Side-chain swaps in a minibinder against RNA polymerase sigma factor CnrH

Target, CnrH from Eubacteriales (possibly a single domain): MKINNDNVVSELHKRNPKALDFIVDIYGGLIKSIVKKTLFNFKNSGSVDECVNDVFLGIWNNIDEFHKDNSFKSWIAAIAKYKAIDYQRKLIKEWNSKNIDGIEIQINDTVDKRILEKETYDELLKLLSKLKPRDKEIFIRRYFNGESTKEIAAKLNVNKEVINNRLSRGRKKLRKIIFSEVKKP

Starting binder, 88 residues: MSLDEKIIEFIREAKEVIERSKIDGGIILVFKLFFDEILDDPDELDMEFYNAAVELFDVFKEYFETQDLEKLKRELKKKLDKLEKLVQ

Modelled complex:
Amino acid sequence: MKINNDNVVSELHKRNPKALDFIVDIYGGLIKSIVKKTLFNFKNSGSVDECVNDVFLGIWNNIDEFHKDNSFKSWIAAIAKYKAIDYQRKLIKEWNSKNIDGIEIQINDTVDKRILEKETYDELLKLLSKLKPRDKEIFIRRYFNGESTKEIAAKLNVNKEVINNRLSRGRKKLRKIIFSEVKKP
Amino acid sequence: MSLDEKIIEFIREAKEVIERSKIDGGIILVFKLFFDEILDDPDELDMEFYNAAVELFDVFKEYFETQDLEKLKRELKKKLDKLEKLVQ
Repeated sequence: MKINNDNVVSELHKRNPKALDFIVDIYGGLIKSIVKKTLFNFKNSGSVDECVNDVFLGIWNNIDEFHKDNSFKSWIAAIAKYKAIDYQRKLIKEWNSKNIDGIEIQINDTVDKRILEKETYDELLKLLSKLKPRDKEIFIRRYFNGESTKEIAAKLNVNKEVINNRLSRGRKKLRKIIFSEVKKP
Repeated sequence: MSLDEKIIEFIREAKEVIERSKIDGGIILVFKLFFDEILDDPDELDMEFYNAAVELFDVFKEYFETQDLEKLKRELKKKLDKLEKLVQ
């Protein structure tokens, strides 16, 4: 039986393995890209492949929860993102905790290249020191500790929009500072 | 400003920066923060663009291993050109 965009969901409901093969062929690149993006700070290619395999199993095991009013692409992407965030949190828990500038930060001690990651991390902290202390804390929580904007908002007792606005302003400020240094004649 | 306009503006500024400078950790951070923001919701982006944007970061990973700055600049320009075409 030939699987196509019109029948892939119904054939996946029937647990036809050719439907999963089609999903690997069409959506495998996107799935891997979502996982790689989420796990970028962790130099462990085995975790990427393992997570991608779990995403395909997740699609297979949970197709009955797909609601036809939603985009199938969007549903697959959500599973990929959810699984990758779960892997990120597991990897963060495996790191030794470290207190830097009053913030507890997870440092991976099981990766062969952790010394390079530590030196890059220290350079990044110096750059983040160009932000106000509260904005630096929000950046570290968001991008290094893997906390969601909702979690950060709850911990800091502010609404999520305040966190989003501070992240947006901080990104623009760092871009302006760093890119303006380069544009000098 | 639309998402496409933000992307085009960043790409054009980034090409200028790459041309005029050494690429250091600060510039890599700016790239990472921008693309982490715009790739947060893959539904807003075409799959080909999303995949190409993530591939840009393979260039940085290779640079960390080889320390070949001129190759980094060439590959970044090539990837940024591809991304600009995909948005337009």

The site spans two largely helical regions of the target. In one, binder helix 1 and much of helix 2 cover nonpolar target residues, including Ile178, Phe179 and Val182, bordered by Arg171, Arg175 and Lys183. In the other, the end of binder helix 2, the following loop and helix 3 meet target Leu30, Ser33, Phe40 and several lysines. All structures and outcomes here are a model's predictions, not measurements, and real binding may differ.

The first design puts methionine in place of binder Phe34 and isoleucine in place of Leu45, and ranks lower than the start, which remains the running best. Position 34, in helix 2, loses a marginal contact with target Arg175, while loop position 45 keeps its backbone hydrogen bond to target Lys73. These small local changes do not explain the result.

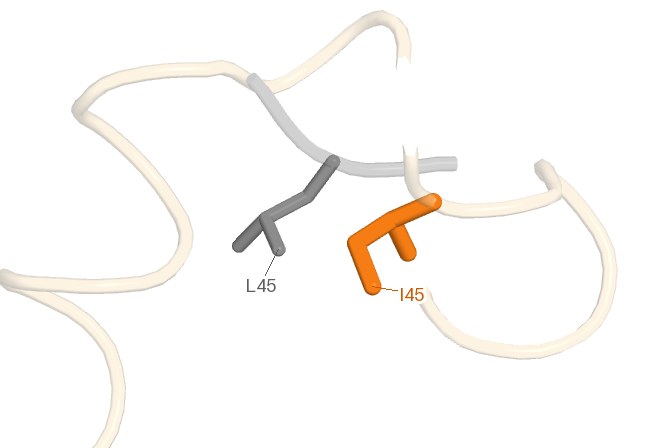
Isoleucine (orange) in place of binder Leu45 (gray), with no target residue, blue in other close-ups, near enough to be drawn. Throughout, dashed lines are the polar contacts of just the one model drawn; only those that persist from model to model count as bonds in the text.

With lysine in place of binder Arg20 and glutamine in place of Lys32, the design ranks higher and becomes the running best, carrying both swaps forward. In helix 1, arginine rests against target Val182 and Lys183, which lysine only grazes. In helix 2, glutamine keeps the contact with target Phe40. Binder Ile28 also reaches that ring, and binder Asp36 gains salt bridges to target Lys37 and Arg142. Shedding a positive charge may suit this basic surface, although neither swap is tested alone.

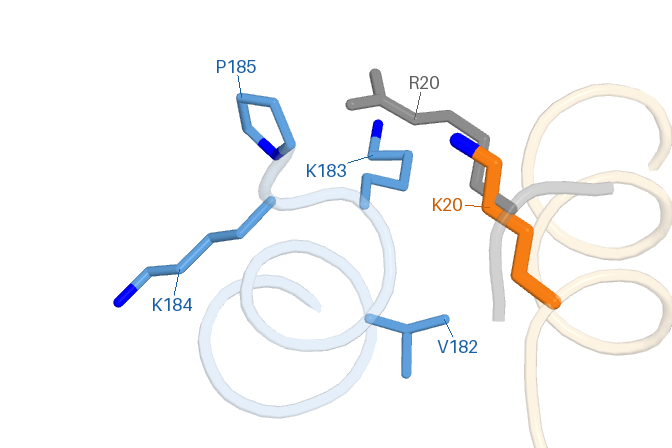
Lysine in place of binder Arg20, with target Val182, Lys183, Lys184 and Pro185.

Lysine in place of binder Asp24, together with glutamine in place of Asp58, is strongly disfavored by the calculation. Loop position 24 exchanges a like-charge approach to target Glu123 for a backbone hydrogen bond to it and a salt bridge with target Glu117. In helix 3, however, neutral glutamine gives up the salt bridge to target Lys36. Either swap could be responsible, however attractive the new charge pair looks.

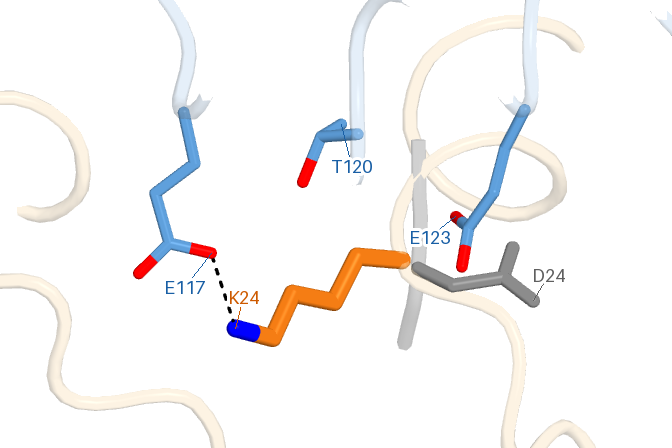
Lysine in place of binder Asp24, with target Glu117, Thr120 and Glu123.

A design with aspartate in place of binder Lys20 and leucine in place of Asp43 ranks far lower than the running best. Position 20 stays at the fringe of the interface. In the loop, Asp43 hydrogen-bonds to target Ser71 and Ser74, whereas leucine lies against target Lys73, Ser74 and Ala77 and makes a backbone hydrogen bond with that lysine. Its side chain cannot accept hydrogen bonds from serines, which may account for part of the drop.

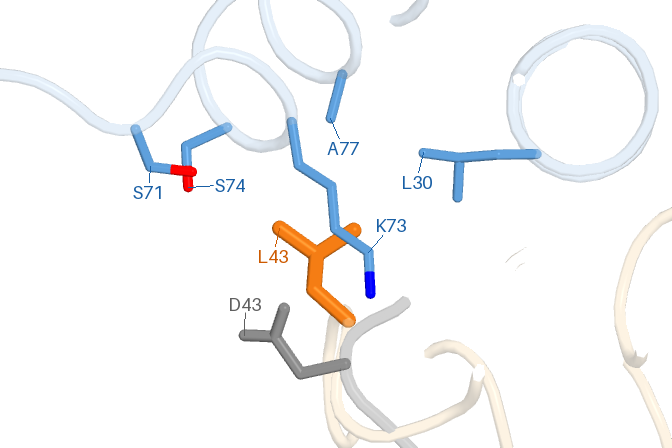
Leucine in place of binder Asp43, with target Ser71, Lys73, Ser74 and Ala77.

Proline in place of binder Leu33 is strongly disfavored. Leucine reaches from helix 2 to target Phe139, Tyr143 and Arg171, and proline retains only the arginine contact. The likely costs are lost packing against the aromatic rings and a disturbed helix, since proline has no backbone amide hydrogen to donate.

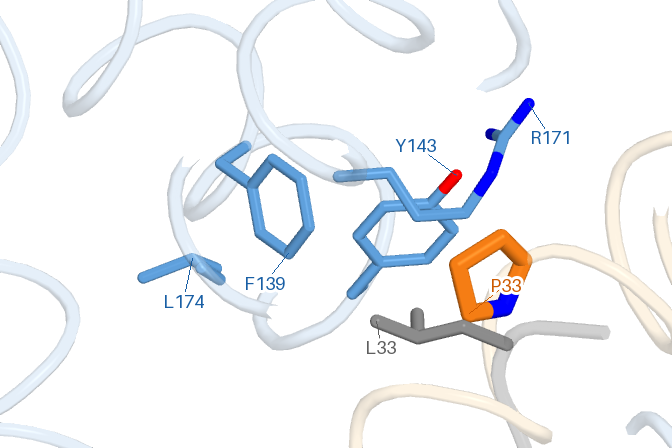
Proline in place of binder Leu33, with target Phe139, Tyr143, Arg171 and Leu174.

With valine in place of binder Glu37, the design ranks lower. The glutamate, in helix 2, lies along target Arg171, while valine finds no lasting partner. A short, branched, nonpolar side chain seems a poor substitute for a long acidic one beside this arginine.

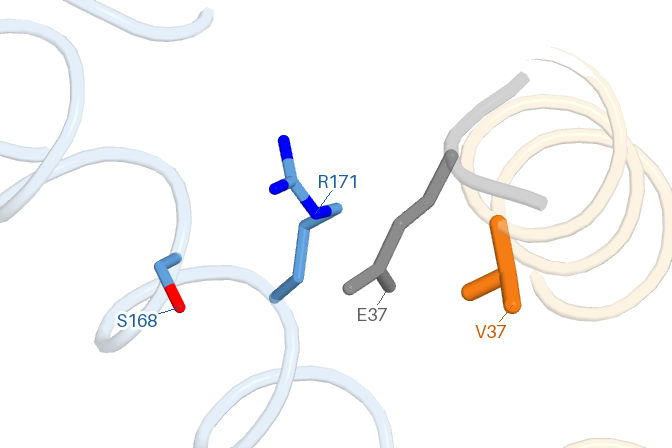
Valine in place of binder Glu37, with target Ser168 and Arg171.

Glutamine in place of binder Glu16 and leucine in place of Phe31 together rank far lower. Position 16, in helix 1, moves from target Lys183 to Phe179, and binder Glu13 loses its salt bridge to that lysine. Neither residue at position 31, in helix 2, touches the target consistently. The cost could come from removing an acid near the lysine, from altered packing within the binder, or from both.

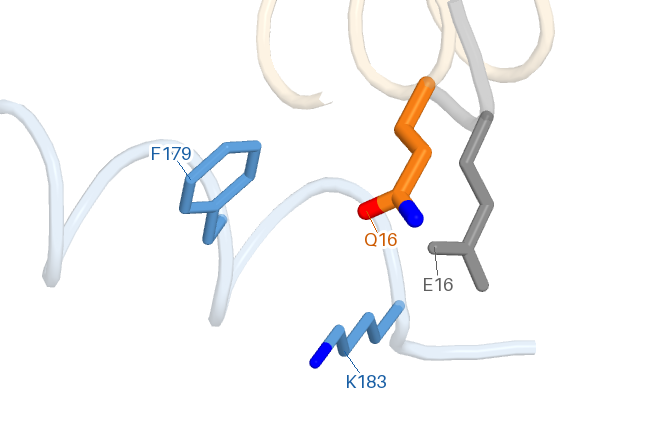
Glutamine in place of binder Glu16, with target Phe179 and Lys183.

The next design has alanine in place of binder Gly25 and phenylalanine in place of Met47, and the calculation strongly disfavors it. Position 25, in helix 2, loses its backbone hydrogen bond to target Glu123. In helix 3, methionine fits among target Tyr27, Leu30 and Lys73, but phenylalanine keeps only the leucine. A flexible chain may suit this spot better than a rigid ring, though the effects of the two swaps cannot be separated.

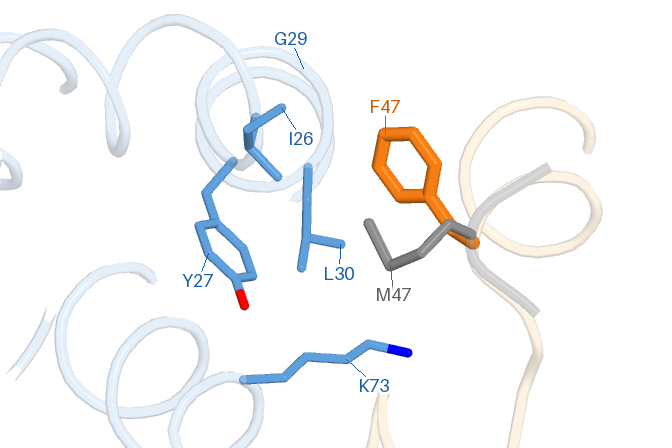
Phenylalanine in place of binder Met47, with target Tyr27, Leu30 and Lys73.

Alanine in place of binder Asp24, on its own, ranks far lower. The swap removes a negative charge near target Glu123 and leaves only glancing contacts with that residue and target Thr120. Farther away, binder Phe10 loses target Arg175 and Phe179, and binder Glu13 loses its salt bridge to the arginine. Aspartate may help shape the loop that positions helix 1, a role that would also fit the earlier lysine result.

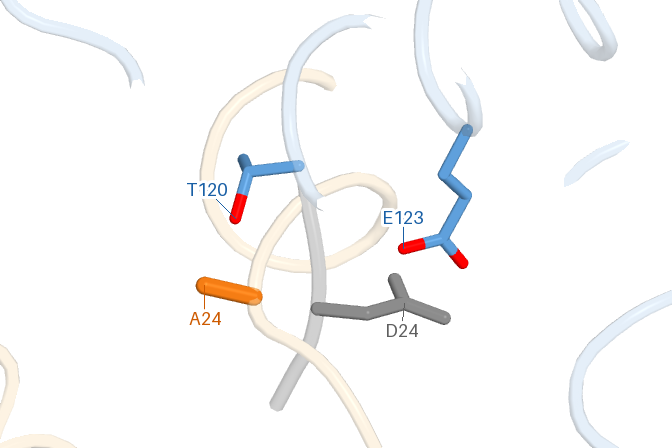
Alanine in place of binder Asp24, with target Thr120 and Glu123.

Tyrosine in place of binder Val30 is disfavored by the calculation. Valine, in helix 2, nestles against target Arg175, Ile178 and Phe179. Tyrosine keeps the arginine and isoleucine but loses the phenylalanine, and binder Phe10 also parts from target Arg175 and Phe179. The larger side chain may crowd the patch that helices 1 and 2 share.

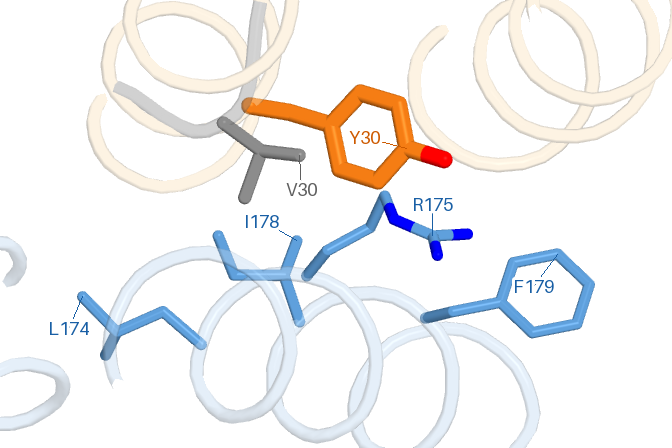
Tyrosine in place of binder Val30, with target Leu174, Arg175, Ile178 and Phe179.

With isoleucine in place of binder Leu39 and serine in place of Asn51, the design ranks far lower. Position 39, in helix 2, still leans on target Lys37, and position 51, in helix 3, loses only a faint contact with target Gly29. Binder Phe10 and Val17 both lose target Phe179, but the local contacts do not explain so large a drop.

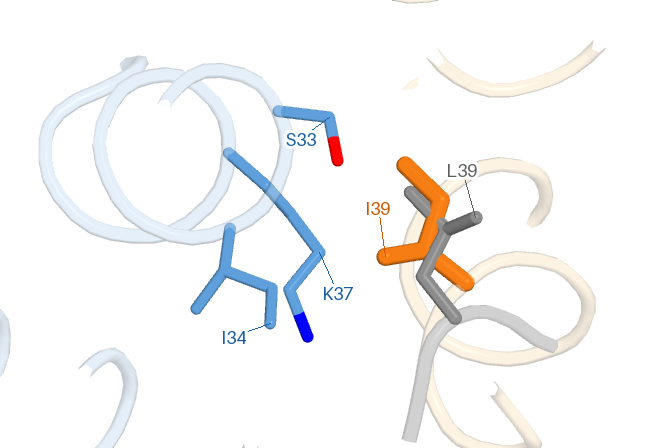
Isoleucine in place of binder Leu39, with target Ser33, Ile34 and Lys37.

Valine in place of binder Phe31 is strongly disfavored. Neither side chain has a stable contact with the target, yet binder Phe10 loses target Phe179 and binder Glu13 loses its salt bridge to target Lys183. The earlier design with leucine here shows the same losses, suggesting that the large ring supports the arrangement of the binder's own helices.

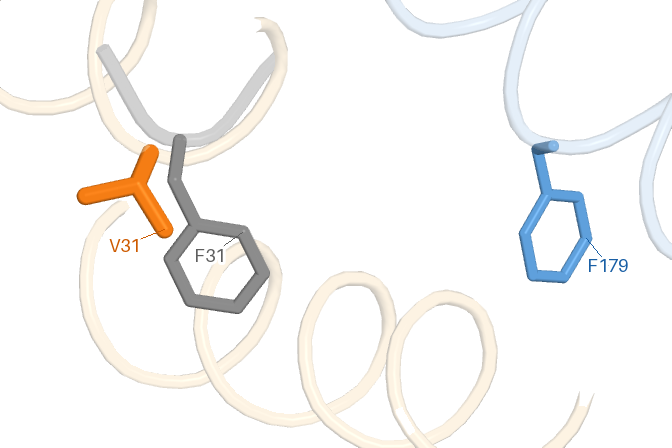
Valine in place of binder Phe31, with target Phe179.

A design with tyrosine in place of both binder Glu13 and Asn51 ranks far lower. The model cannot place this binder reliably, so its new contacts are unknown. In the running best, Glu13 forms salt bridges from helix 1 to target Arg175 and Lys183, while binder Asn51 merely brushes target Gly29. Losing the acid is a plausible cause, but added bulk at position 51 may also matter.

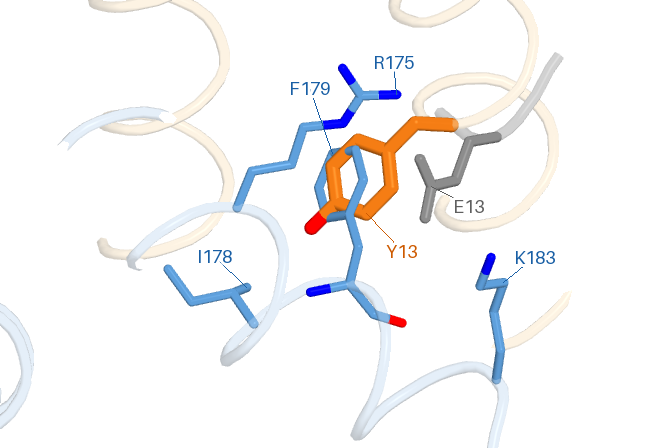
Tyrosine in place of binder Glu13, laid onto the earlier design's pose, with target Arg175, Ile178, Phe179 and Lys183.

Glutamine in place of binder Lys61 is favored by the calculation and joins Lys20 and Gln32 in the running best. The lysine, in helix 3, hydrogen-bonds to the backbone of target Lys43 and touches target Ser45, whereas glutamine only skims target Phe42, Lys43 and Asn44. Elsewhere, binder Tyr50 regains target Ser33, and binder Asp24 no longer sits close to target Glu123. Since local contact decreases, the benefit may come from removing a positive charge beside a target lysine.

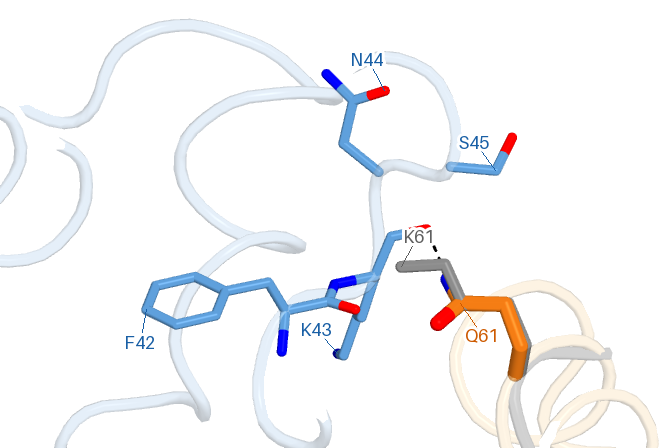
Glutamine in place of binder Lys61, with target Phe42, Lys43, Asn44 and Ser45.

Leucine in place of binder Phe60 ranks far lower than this new running best. Both side chains meet target Phe40 from helix 3, so the contact itself survives. Leucine may offer that ring a poorer surface than another aromatic ring does, or may fill the binder's interior less well.

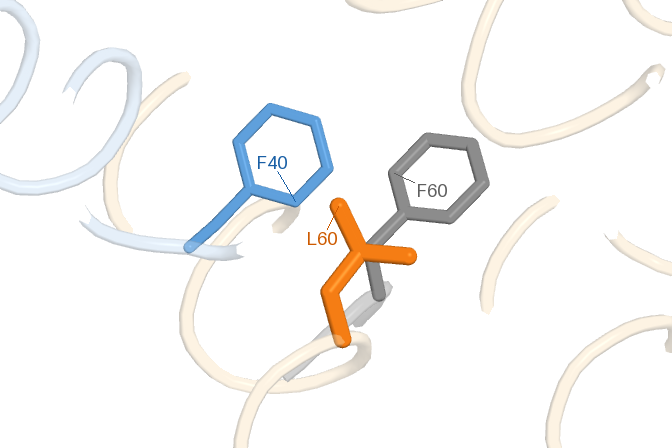
Leucine in place of binder Phe60, with target Phe40.

With aspartate in place of binder Glu37, the design is strongly disfavored. Aspartate forms a salt bridge with target Arg171, against which glutamate simply rests. However, binder Phe10 loses target Arg175 and Phe179, and binder Glu13 loses its bridge to target Lys183. Together with the valine result, this suggests that length matters here and that charge alone is not enough.

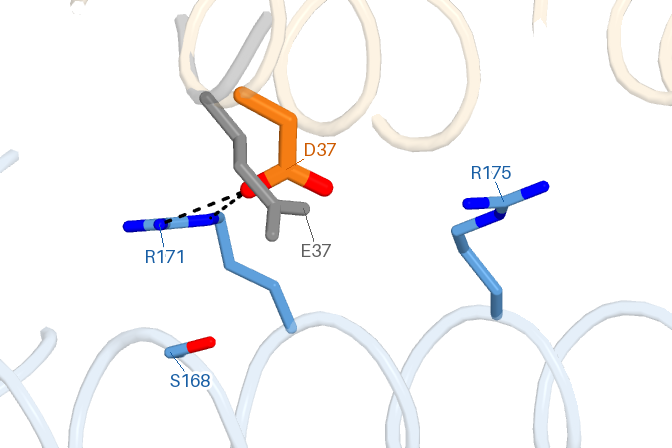
Aspartate in place of binder Glu37, with target Ser168, Arg171 and Arg175.

Alanine in place of binder Asp24, now paired with phenylalanine in place of Tyr50, ranks lower. Alanine lightly touches target Thr120 and Glu123, where aspartate has no persistent contact. Without its hydroxyl, the helix 3 ring keeps target Leu30 but trades target Ser33 for Gly29. The drop is smaller than with alanine alone, but the running best has changed, so phenylalanine cannot be credited with softening it.

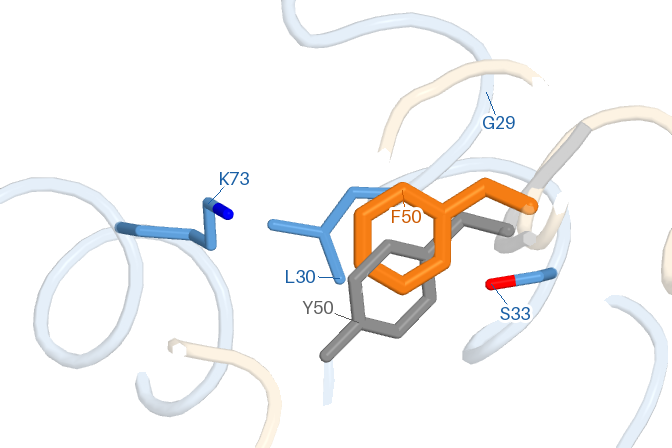
Phenylalanine in place of binder Tyr50, with target Gly29, Leu30, Ser33 and Lys73.

Leucine in place of both binder Val30 and Phe64 is disfavored by the calculation. Position 30 keeps target Ile178 but loses target Arg175 and Phe179. In helix 3, Phe64 lies against target Phe40 and Lys43, while leucine hardly reaches target Phe40 and Leu116. Extra bulk at position 30, as with tyrosine, and the missing ring at position 64 could each contribute.

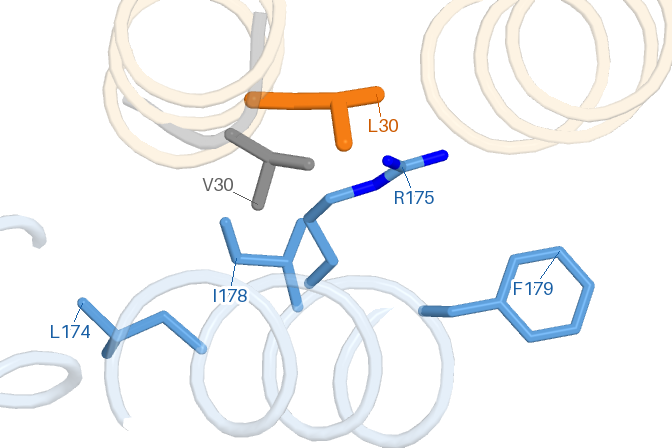
Leucine in place of binder Val30, with target Leu174, Arg175, Ile178 and Phe179.

The best design overall has lysine in place of binder Arg20 and glutamine in place of both Lys32 and Lys61. It ranks far higher than the start, and its interface is predicted with confidence.

Final binder: MSLDEKIIEFIREAKEVIEKSKIDGGIILVFQLFFDEILDDPDELDMEFYNAAVELFDVFQEYFETQDLEKLKRELKKKLDKLEKLVQ

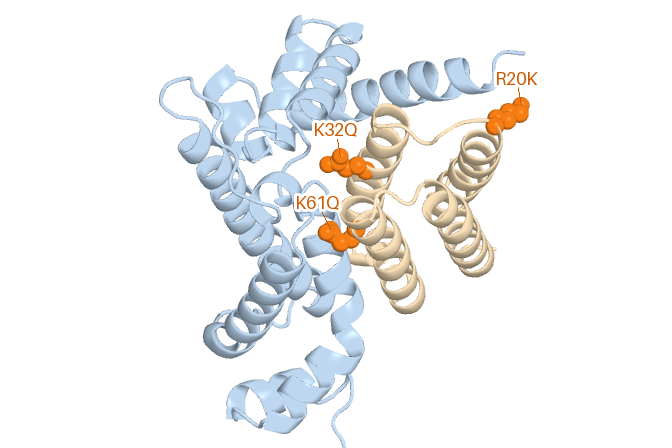
The whole final complex, with the target pale blue, the binder pale orange and the side chains that differ from the start as orange spheres.

The predictions favor a binder that covers the target's nonpolar patches with closely fitted side chains. Binder Phe10, Ala14, Val17 and a compact Val30 surround target Phe179, and binder Leu33 meets target Phe139 and Tyr143. The rings of binder Phe57, Phe60 and Phe64 gather at target Phe40, while binder Met47 and Tyr50 cover target Leu30. Single swaps support the choices at positions 30, 33 and 60; the others rest on paired swaps or modelled contacts.

Around these patches, the predictions favor acids facing the target's basic and polar groups. Binder Glu13 pairs with target Arg175 and Lys183, binder Asp36 and Asp40 with target Lys37, binder Asp43 with target Ser71 and Ser74, and binder Asp58 with target Lys36. A full-length glutamate is preferred at binder position 37, and neutral glutamine is preferred to lysine at 61 and possibly at 32.

The changes to avoid, by these predictions, are proline at binder position 33, extra bulk at 30, shorter side chains at 37, loss of the ring at 60, and replacement of Asp24 or Phe31, which appear to matter without steadily touching the target. Many disfavored designs lose contacts of binder Phe10 and Glu13 even when the swap lies elsewhere, so a new local salt bridge is best weighed against what happens across the whole predicted interface.